Researcher: The target is a cupin from Bacillaceae, possibly a single domain of it: MKTESPTNIDFITIEQEGIVGYHKAPVPQLFLVVEGKGWVEGENKQRVTIKSGQGVFWNKGEGHLSGSEMGLTALILQSEELVSPLG

The starting design is a 93-residue minibinder: DNNYGVTTISVYIKKLPDGRYLVRIRMPDGTVFEIIGTKDELKEIVKELEKIEDENREEKIIAIALLIAALLFDGFDIEEFIEEVLKLLKAFQ

Here is the predicted structure of the unmutated complex.
Amino acid sequence: MKTESPTNIDFITIEQEGIVGYHKAPVPQLFLVVEGKGWVEGENKQRVTIKSGQGVFWNKGEGHLSGSEMGLTALILQSEELVSPLG
Amino acid sequence: DNNYGVTTISVYIKKLPDGRYLVRIRMPDGTVFEIIGTKDELKEIVKELEKIEDENREEKIIAIALLIAALLFDGFDIEEFIEEVLKLLKAFQ
């Protein structure tokens, strides 16, 4: 988001046992947990736990899904020029 | 996509060639607001949105916080942007 590229910012709430279904990132995407904890799963099908203050970066075209057993809130940033802040 | 138990508030922002911003806000109930204006004009609209009494007030506050953070932030450290959003959300509690 350093540039003037279009940017989408989502605030999502995943309720208990909620799931964001599988889809491919149409542009680079950062998924950041604000409160609570959950899991993410990429194309390697390995589920990784994430919690408040942690996130995942998906490259353009990467398939992924996420969810939470107990609930979470998260920010999702999407922009063509987004680069991973997660090193 | 088969989302279950997920609600979403979305803010889309794009700077236009003439320097104005196109902003689209989508609420969880499917309501969409689309506005074009300068940063100052958009800030005035945010003030008017804060006055609306609505059963979805908390969701409107979140959308407003996301928009304010996006409009204030020029040239960009993602960590600083995220901190500003969280600060605004806390202030509106």
């Amino acid at each position: 988001m350093k540039t003037e590229s279009p940017t989408n910012i989502d605030f999502i709430t995943i309720e208990q046992e909620g799931i964001v279904g599988y889809h491919k990132a149409p542009v680079p995407q950062l998924f950041l947990v604000v409160e609570g904890k959950g899991w993410v799963e990429g194309e390697n099908k390995q589920r990784v736990t994430i919690k408040s203050g942690q996130g995942v970066f998906w490259n353009k075209g990467e398939g992924h899904l996420s969810g939470s057993e107990m609930g979470l809130t998260a920010l999702i940033l999407q922009s063509e020029e987004l680069v991973s802040p997660l090193g | 996509d088969n989302n279950y138990g997920v609600t979403t508030i979305s803010v889309y922002i794009k700077k236009l060639p003439d320097g104005r911003y196109l902003v689209r806000i989508r609420m969880p109930d499917g309501t969409v607001f689309e506005i074009i204006g300068t940063k100052d004009e958009l800030k005035e609209i945010v003030k008017e949105l804060e006055k609306i009494e609505d059963e979805n007030r908390e969701e409107k506050i979140i959308a407003i916080a996301l928009l304010i953070a996006a409009l204030l932030f020029d040239g960009f450290d993602i960590e600083e942007f995220i901190e500003e959003v969280l600060k605004l959300l806390k202030a509106f509690q």

Where do they meet?

Modeller: The binder's first strand pairs with the target's backbone from Thr7 to Thr13. Its second helix covers target Ile9 and Phe11, and its third meets target Leu30, Leu32, Val34, Leu75 and Leu77. All structures and changes in binding here are computed, not measured.

Researcher: What about binder aspartate 1 to glutamine with phenylalanine 76 to proline? Both are in loops; Asp1 has no steady contact, while Phe76 touches target Met1.

Modeller: The predicted effect is neutral, so the starting design stays the baseline. Gln1 hydrogen-bonds to target His23, but Pro76 loses Met1. Gain and loss may cancel.

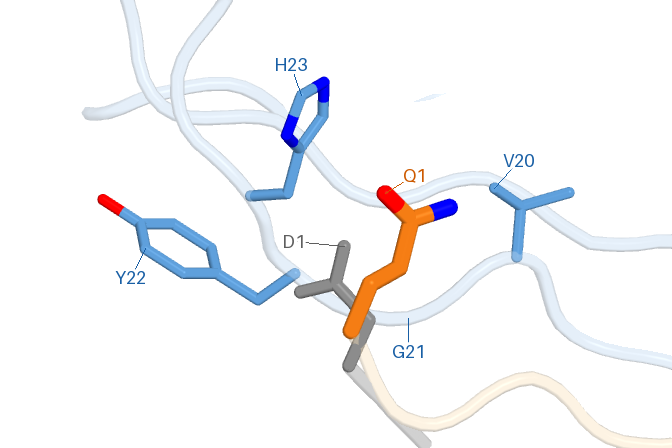
Aspartate 1 to glutamine near target Tyr22 and His23, with the old side chain gray, the new one orange and the target blue. Only one of the repeated predictions is pictured each time, with dashes for its possible hydrogen bonds; the text follows the consensus of the predictions, so the two can differ.

Researcher: And aspartate 1 to asparagine alone?

Modeller: The score is essentially unchanged. Asn1 finds no steady partner either, so the edit is left out.

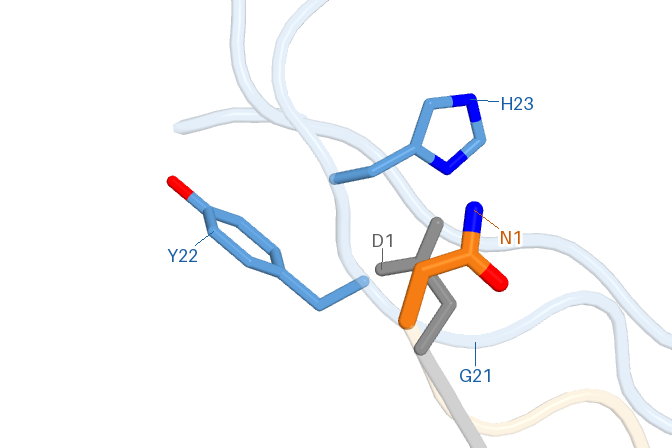
Aspartate 1 to asparagine near target Gly21, Tyr22 and His23.

Researcher: Suppose that edit comes with phenylalanine 76 to isoleucine, replacing the ring beside target Met1.

Modeller: This variant is superior by the score and becomes the baseline. Ile76 forms a backbone hydrogen bond with Met1, Asn1 touches target His23, and binder Asp74 engages target Lys2 and Thr3. Asn1 did little alone, suggesting that Ile76, or the combination, helps secure the target's N-terminus.

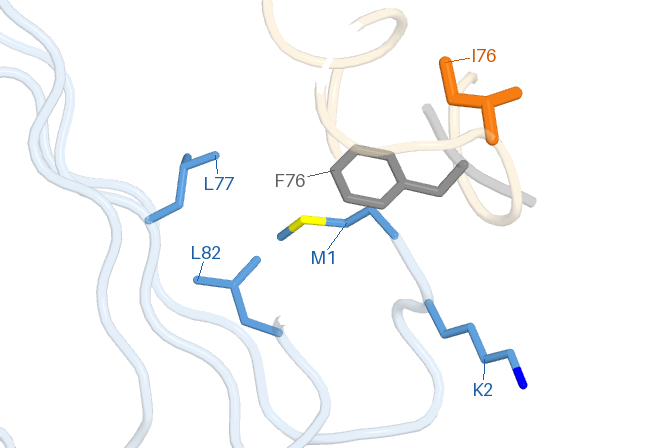
Phenylalanine 76 to isoleucine near target Met1, Lys2, Leu77 and Leu82.

Researcher: In the binder's second helix, Ala65 has no steady contact. What does alanine 65 to leucine do?

Modeller: It is predicted to improve binding and joins the baseline. Leu65 reaches target Ile9 and Phe11, while binder Ile61 gains Phe11 and Ile68 gains target Ile9 and Leu75. Leucine probably fills a hydrophobic gap, outweighing losses at target Thr3 and Glu4.

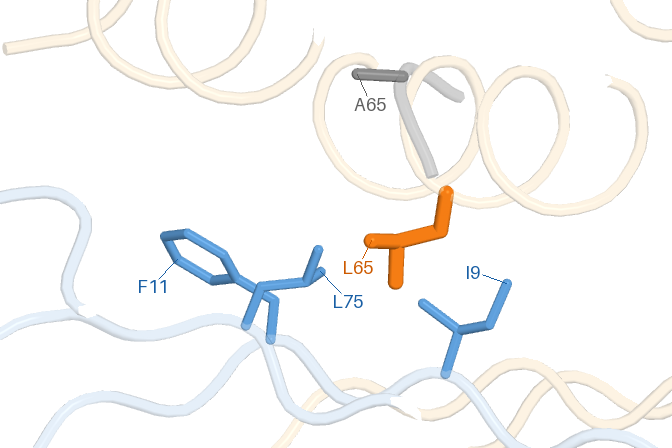
Alanine 65 to leucine near target Ile9, Phe11 and Leu75, with the old binder laid onto the new pose.

Researcher: Binder Ile61 now rests against target Phe11. How about isoleucine 61 to valine?

Modeller: The calculation has no preference, and Ile61 stays. Valine still reaches Phe11, so the extra carbon seems dispensable.

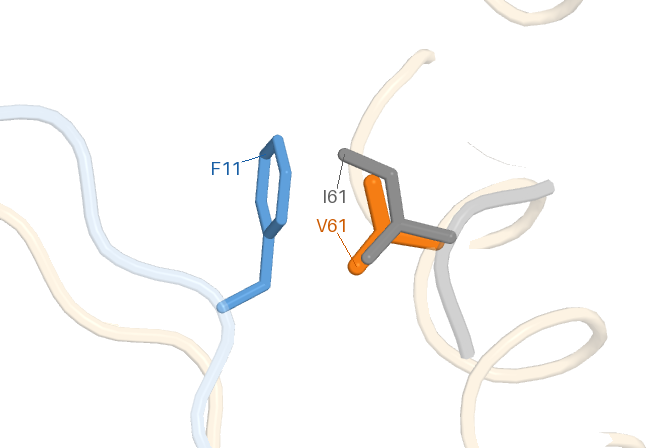
Isoleucine 61 to valine beside target Phe11.

Researcher: In the binder's strand, Thr7 pairs with target Thr13 through the backbone. And threonine 7 to lysine?

Modeller: It scores about level and is not adopted. Lys7 keeps the pairing and adds a salt bridge to target Glu15, while binder Leu86 loses target Val34. Competition from water may make that bridge worth little.

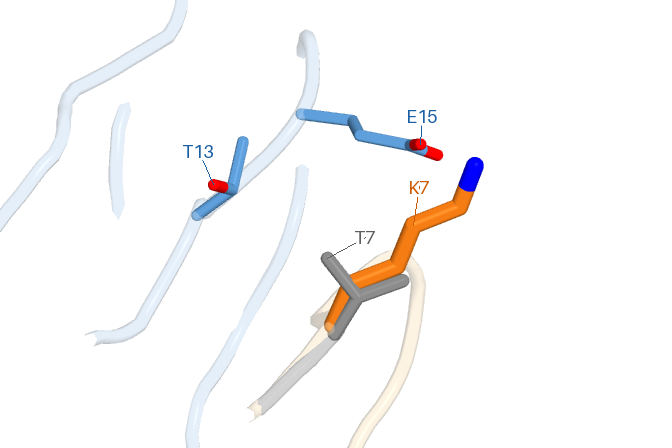
Threonine 7 to lysine near target Thr13 and Glu15.

Researcher: Binder Ala69, in the second helix, just grazes target Ile9. What follows from alanine 69 to asparagine?

Modeller: The predicted effect is negative, so alanine stays. Asn69 makes fuller contact with Ile9, but pressing a polar amide against a hydrocarbon probably costs hydration without repaying it. Binder Phe81 also loses target Met1.

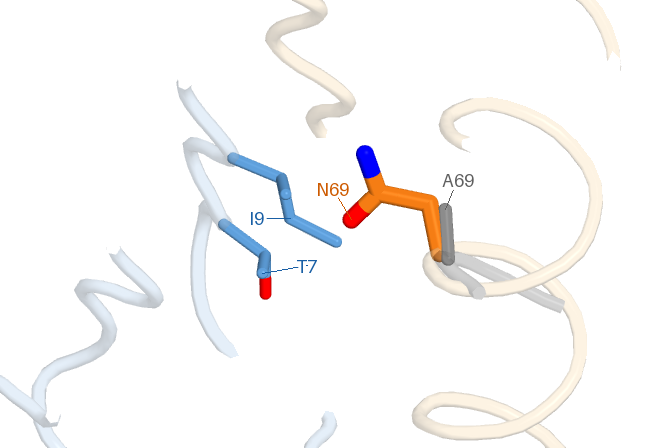
Alanine 69 to asparagine near target Thr7 and Ile9.

Researcher: And binder leucine 65 to phenylalanine, at the contact with target Ile9 and Phe11?

Modeller: That is strongly disfavored by the calculation and is dropped. Phe65 has no steady contact, and binder Ile61 and Ile68 lose their hold on the same patch. The rigid ring is probably too bulky for the space leucine fills.

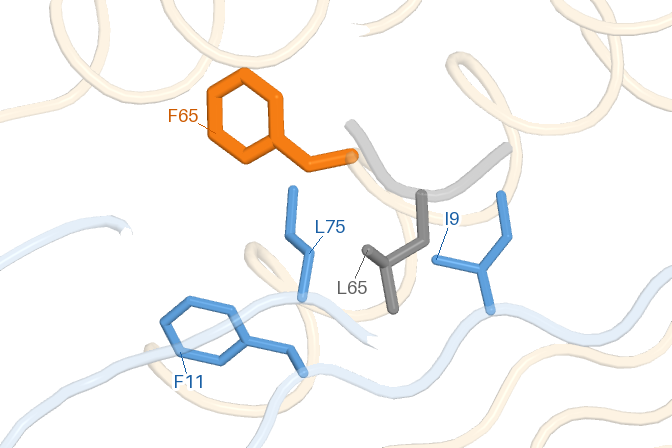
Leucine 65 to phenylalanine near target Ile9, Phe11 and Leu75.

Researcher: What about binder leucine 65 to isoleucine with serine 10 to tyrosine? Ser10, in the strand, hydrogen-bonds to target Asp10.

Modeller: The pair is inferior by the score, so the baseline stands. Tyr10 touches Asp10 without the hydrogen bond, and Ile65 keeps target Phe11 but loses Ile9. The lost bond or the altered branching could be responsible.

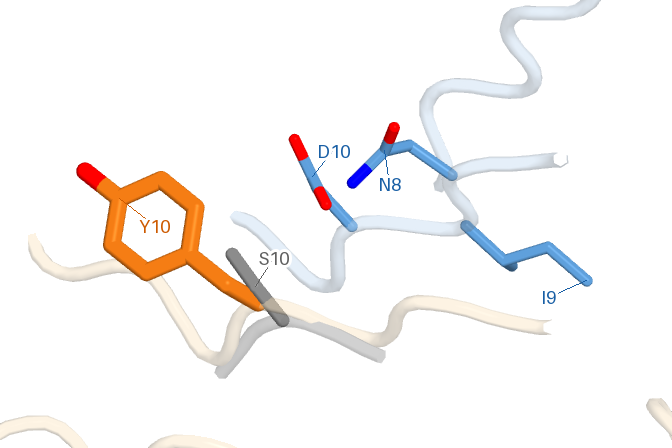
Serine 10 to tyrosine near target Asn8, Ile9 and Asp10.

Researcher: Binder Phe73, in the second helix, lies against target Thr3, Glu4 and Thr7, and loop residue Gly75 brushes target Met1 and Lys2. Consider phenylalanine 73 to leucine with glycine 75 to alanine.

Modeller: Together they are predicted to impair binding, and neither is kept. Both positions lose contact, and the backbone hydrogen bonds to target Met1 and Thr3 disappear. Leucine may cover too little, or alanine may restrict the loop.

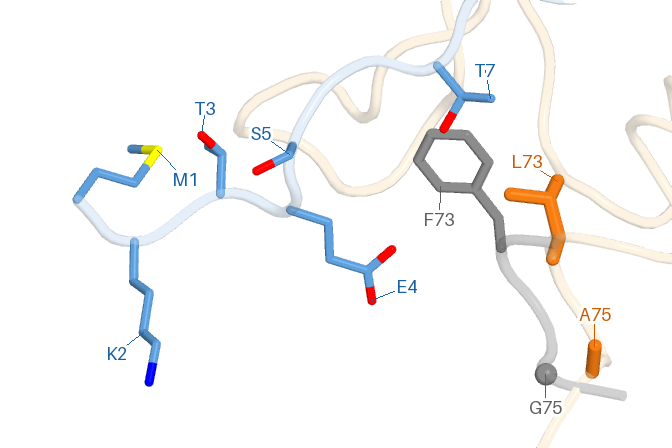
Phenylalanine 73 to leucine and glycine 75 to alanine near target Met1 through Ser5 and Thr7.

Researcher: In the strand, binder Ile9 and Ile13 pair with target Phe11 and Thr7. How do isoleucine 9 to phenylalanine and isoleucine 13 to valine fare?

Modeller: They make no appreciable predicted difference and are set aside. Both backbone pairings survive, and Phe9 also leans on Phe11. The pairing seems to matter more than these side chains.

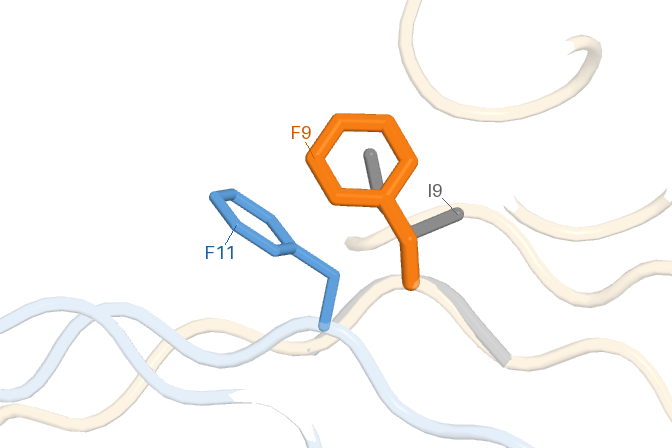
Isoleucine 9 to phenylalanine beside target Phe11.

Researcher: At the binder's ends, Asn1 now only skims target His23, and Gln93 skims target Glu35. What of asparagine 1 to alanine with glutamine 93 to arginine?

Modeller: The score hardly moves, and the baseline holds. Ala1 touches target Tyr22, while Arg93 remains marginal to Glu35 despite the opposite charge. Both ends are probably too peripheral to matter much.

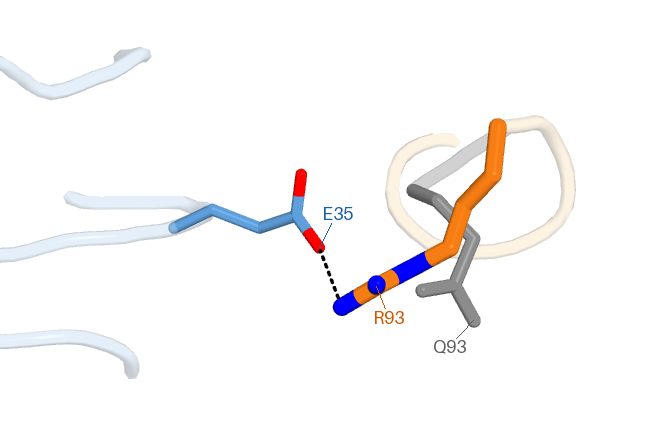
Glutamine 93 to arginine near target Glu35.

Researcher: Binder Leu72, in the second helix, touches target Met1 and Leu77 and makes a backbone hydrogen bond with target Thr3. And leucine 72 to serine?

Modeller: The calculation disfavors it, so leucine remains. Ser72 holds none of those contacts, and binder Phe81 loses Met1 too. Small, polar serine probably removes a hydrophobic support for the target's N-terminus.

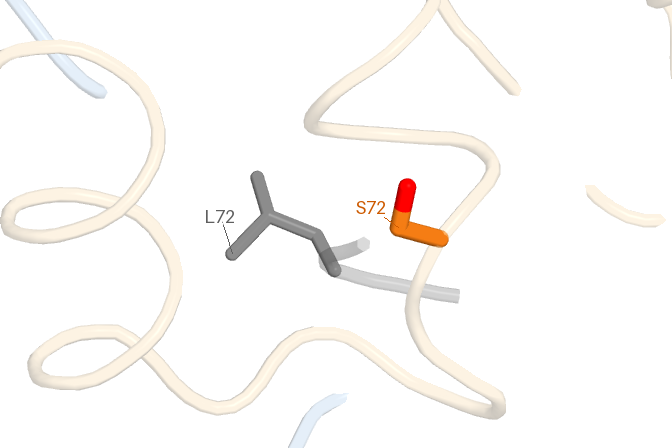
Leucine 72 to serine, with the old binder laid onto the new pose and no target residue close enough to draw.

Researcher: In the strand, binder Tyr12 rests on target Pro6. What about tyrosine 12 to phenylalanine, plus isoleucine 13 to leucine opposite target Thr7?

Modeller: The predicted effect is negligible, and neither is retained. Phe12 keeps Pro6, suggesting the hydroxyl is unnecessary. Leu13 stays paired and adds side-chain contact with target Thr3, Thr7 and Ile9, perhaps offset by losses at binder Ile68, Phe73 and Ile78.

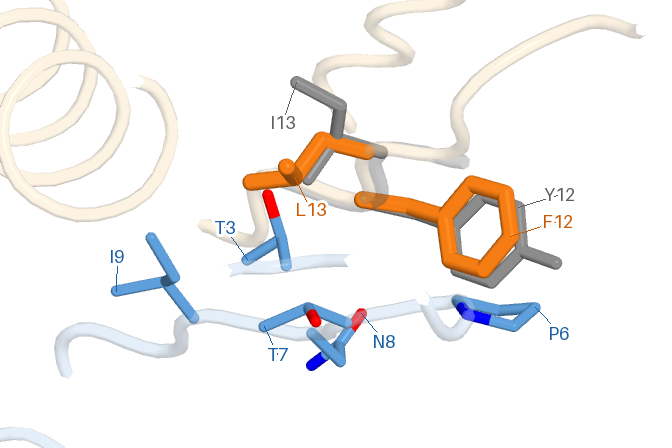
Isoleucine 13 to leucine and tyrosine 12 to phenylalanine near target Thr3 and Pro6 through Ile9.

Researcher: And isoleucine 13 to leucine with isoleucine 68 to leucine? Binder Ile68 sits against target Ile9 and Leu75.

Modeller: This also ties by the score, leaving the baseline intact. Leu13 keeps only its backbone pairing, and Leu68 just brushes its partners. Binder Phe81 picks up target Leu75, which may compensate.

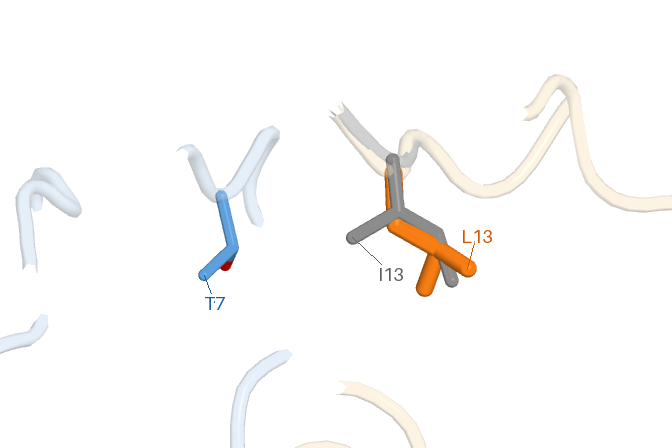
Isoleucine 13 to leucine beside target Thr7.

Researcher: In the binder's third helix, Ile78 touches target Met1 and Pro85, and Leu86 touches target Val34 and Gly53. What happens with isoleucine 78 to glutamate and leucine 86 to phenylalanine?

Modeller: The calculation favors this variant, which becomes the baseline. Glu78 shifts to target Val83, and Phe86 adds target Leu32 to its former partners. Binder Phe81 gains target Leu30, though Lys90 loses target Val34 and Ser52. The ring may cover this hydrophobic surface more fully, but neither edit can be credited alone.

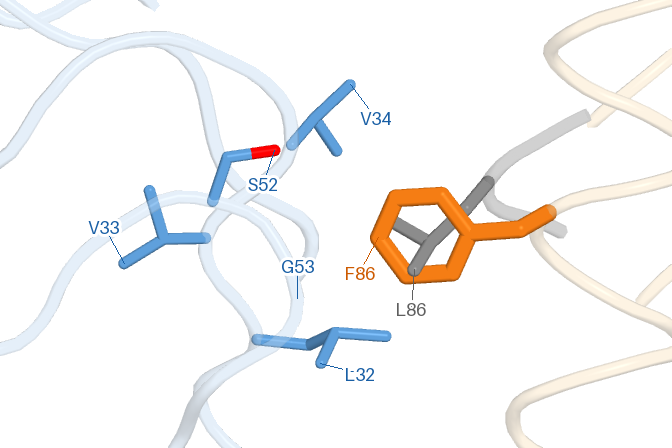
Leucine 86 to phenylalanine near target Leu32, Val33, Val34, Ser52 and Gly53.

Researcher: Which design is best overall?

Modeller: That last variant, which carries Asn1, Leu65, Ile76, Glu78 and Phe86 and is far superior to the start by the score: NNNYGVTTISVYIKKLPDGRYLVRIRMPDGTVFEIIGTKDELKEIVKELEKIEDENREEKIIAILLLIAALLFDGIDEEEFIEEVFKLLKAFQ

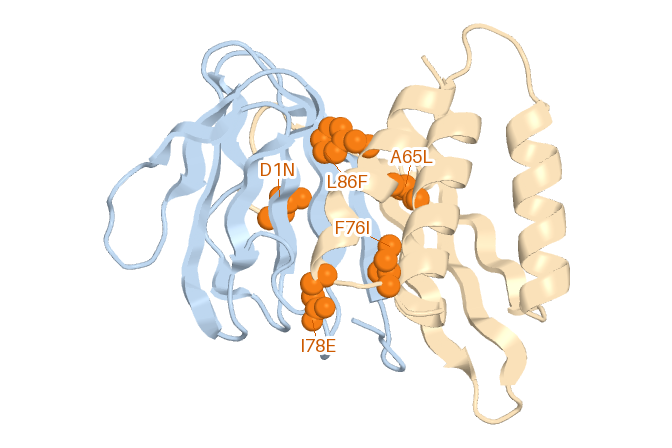
The final complex, with the target pale blue, the binder pale orange and the side chains that differ from the start as orange spheres.

Researcher: What does this target want from a binder?

Modeller: The predictions favor a paired strand backed by well-fitted hydrophobic side chains. Binder positions 7, 9, 11 and 13 supply the backbone pairing, and the substitutions at 7, 9 and 13 are tolerated. Against target Ile9 and Phe11, the preference is for leucine at binder 65, flanked by aliphatic residues at 61 and 68 and a small alanine at 69.

The target's N-terminus is best held, in these models, by binder Leu72, Phe73, Gly75 and Ile76. On the third helix, Phe81, Ile82 and Phe86 cover target Leu30, Leu32, Val34 and Leu77, with Phe86 favored alongside Glu78.

The predictions argue against a bulky ring at binder 65 and polar replacements at 69 or 72, and against the paired edits at 10 and 65 or 73 and 75. Extra contacts at the binder's ends, or a salt bridge from position 7, bring no clear predicted gain.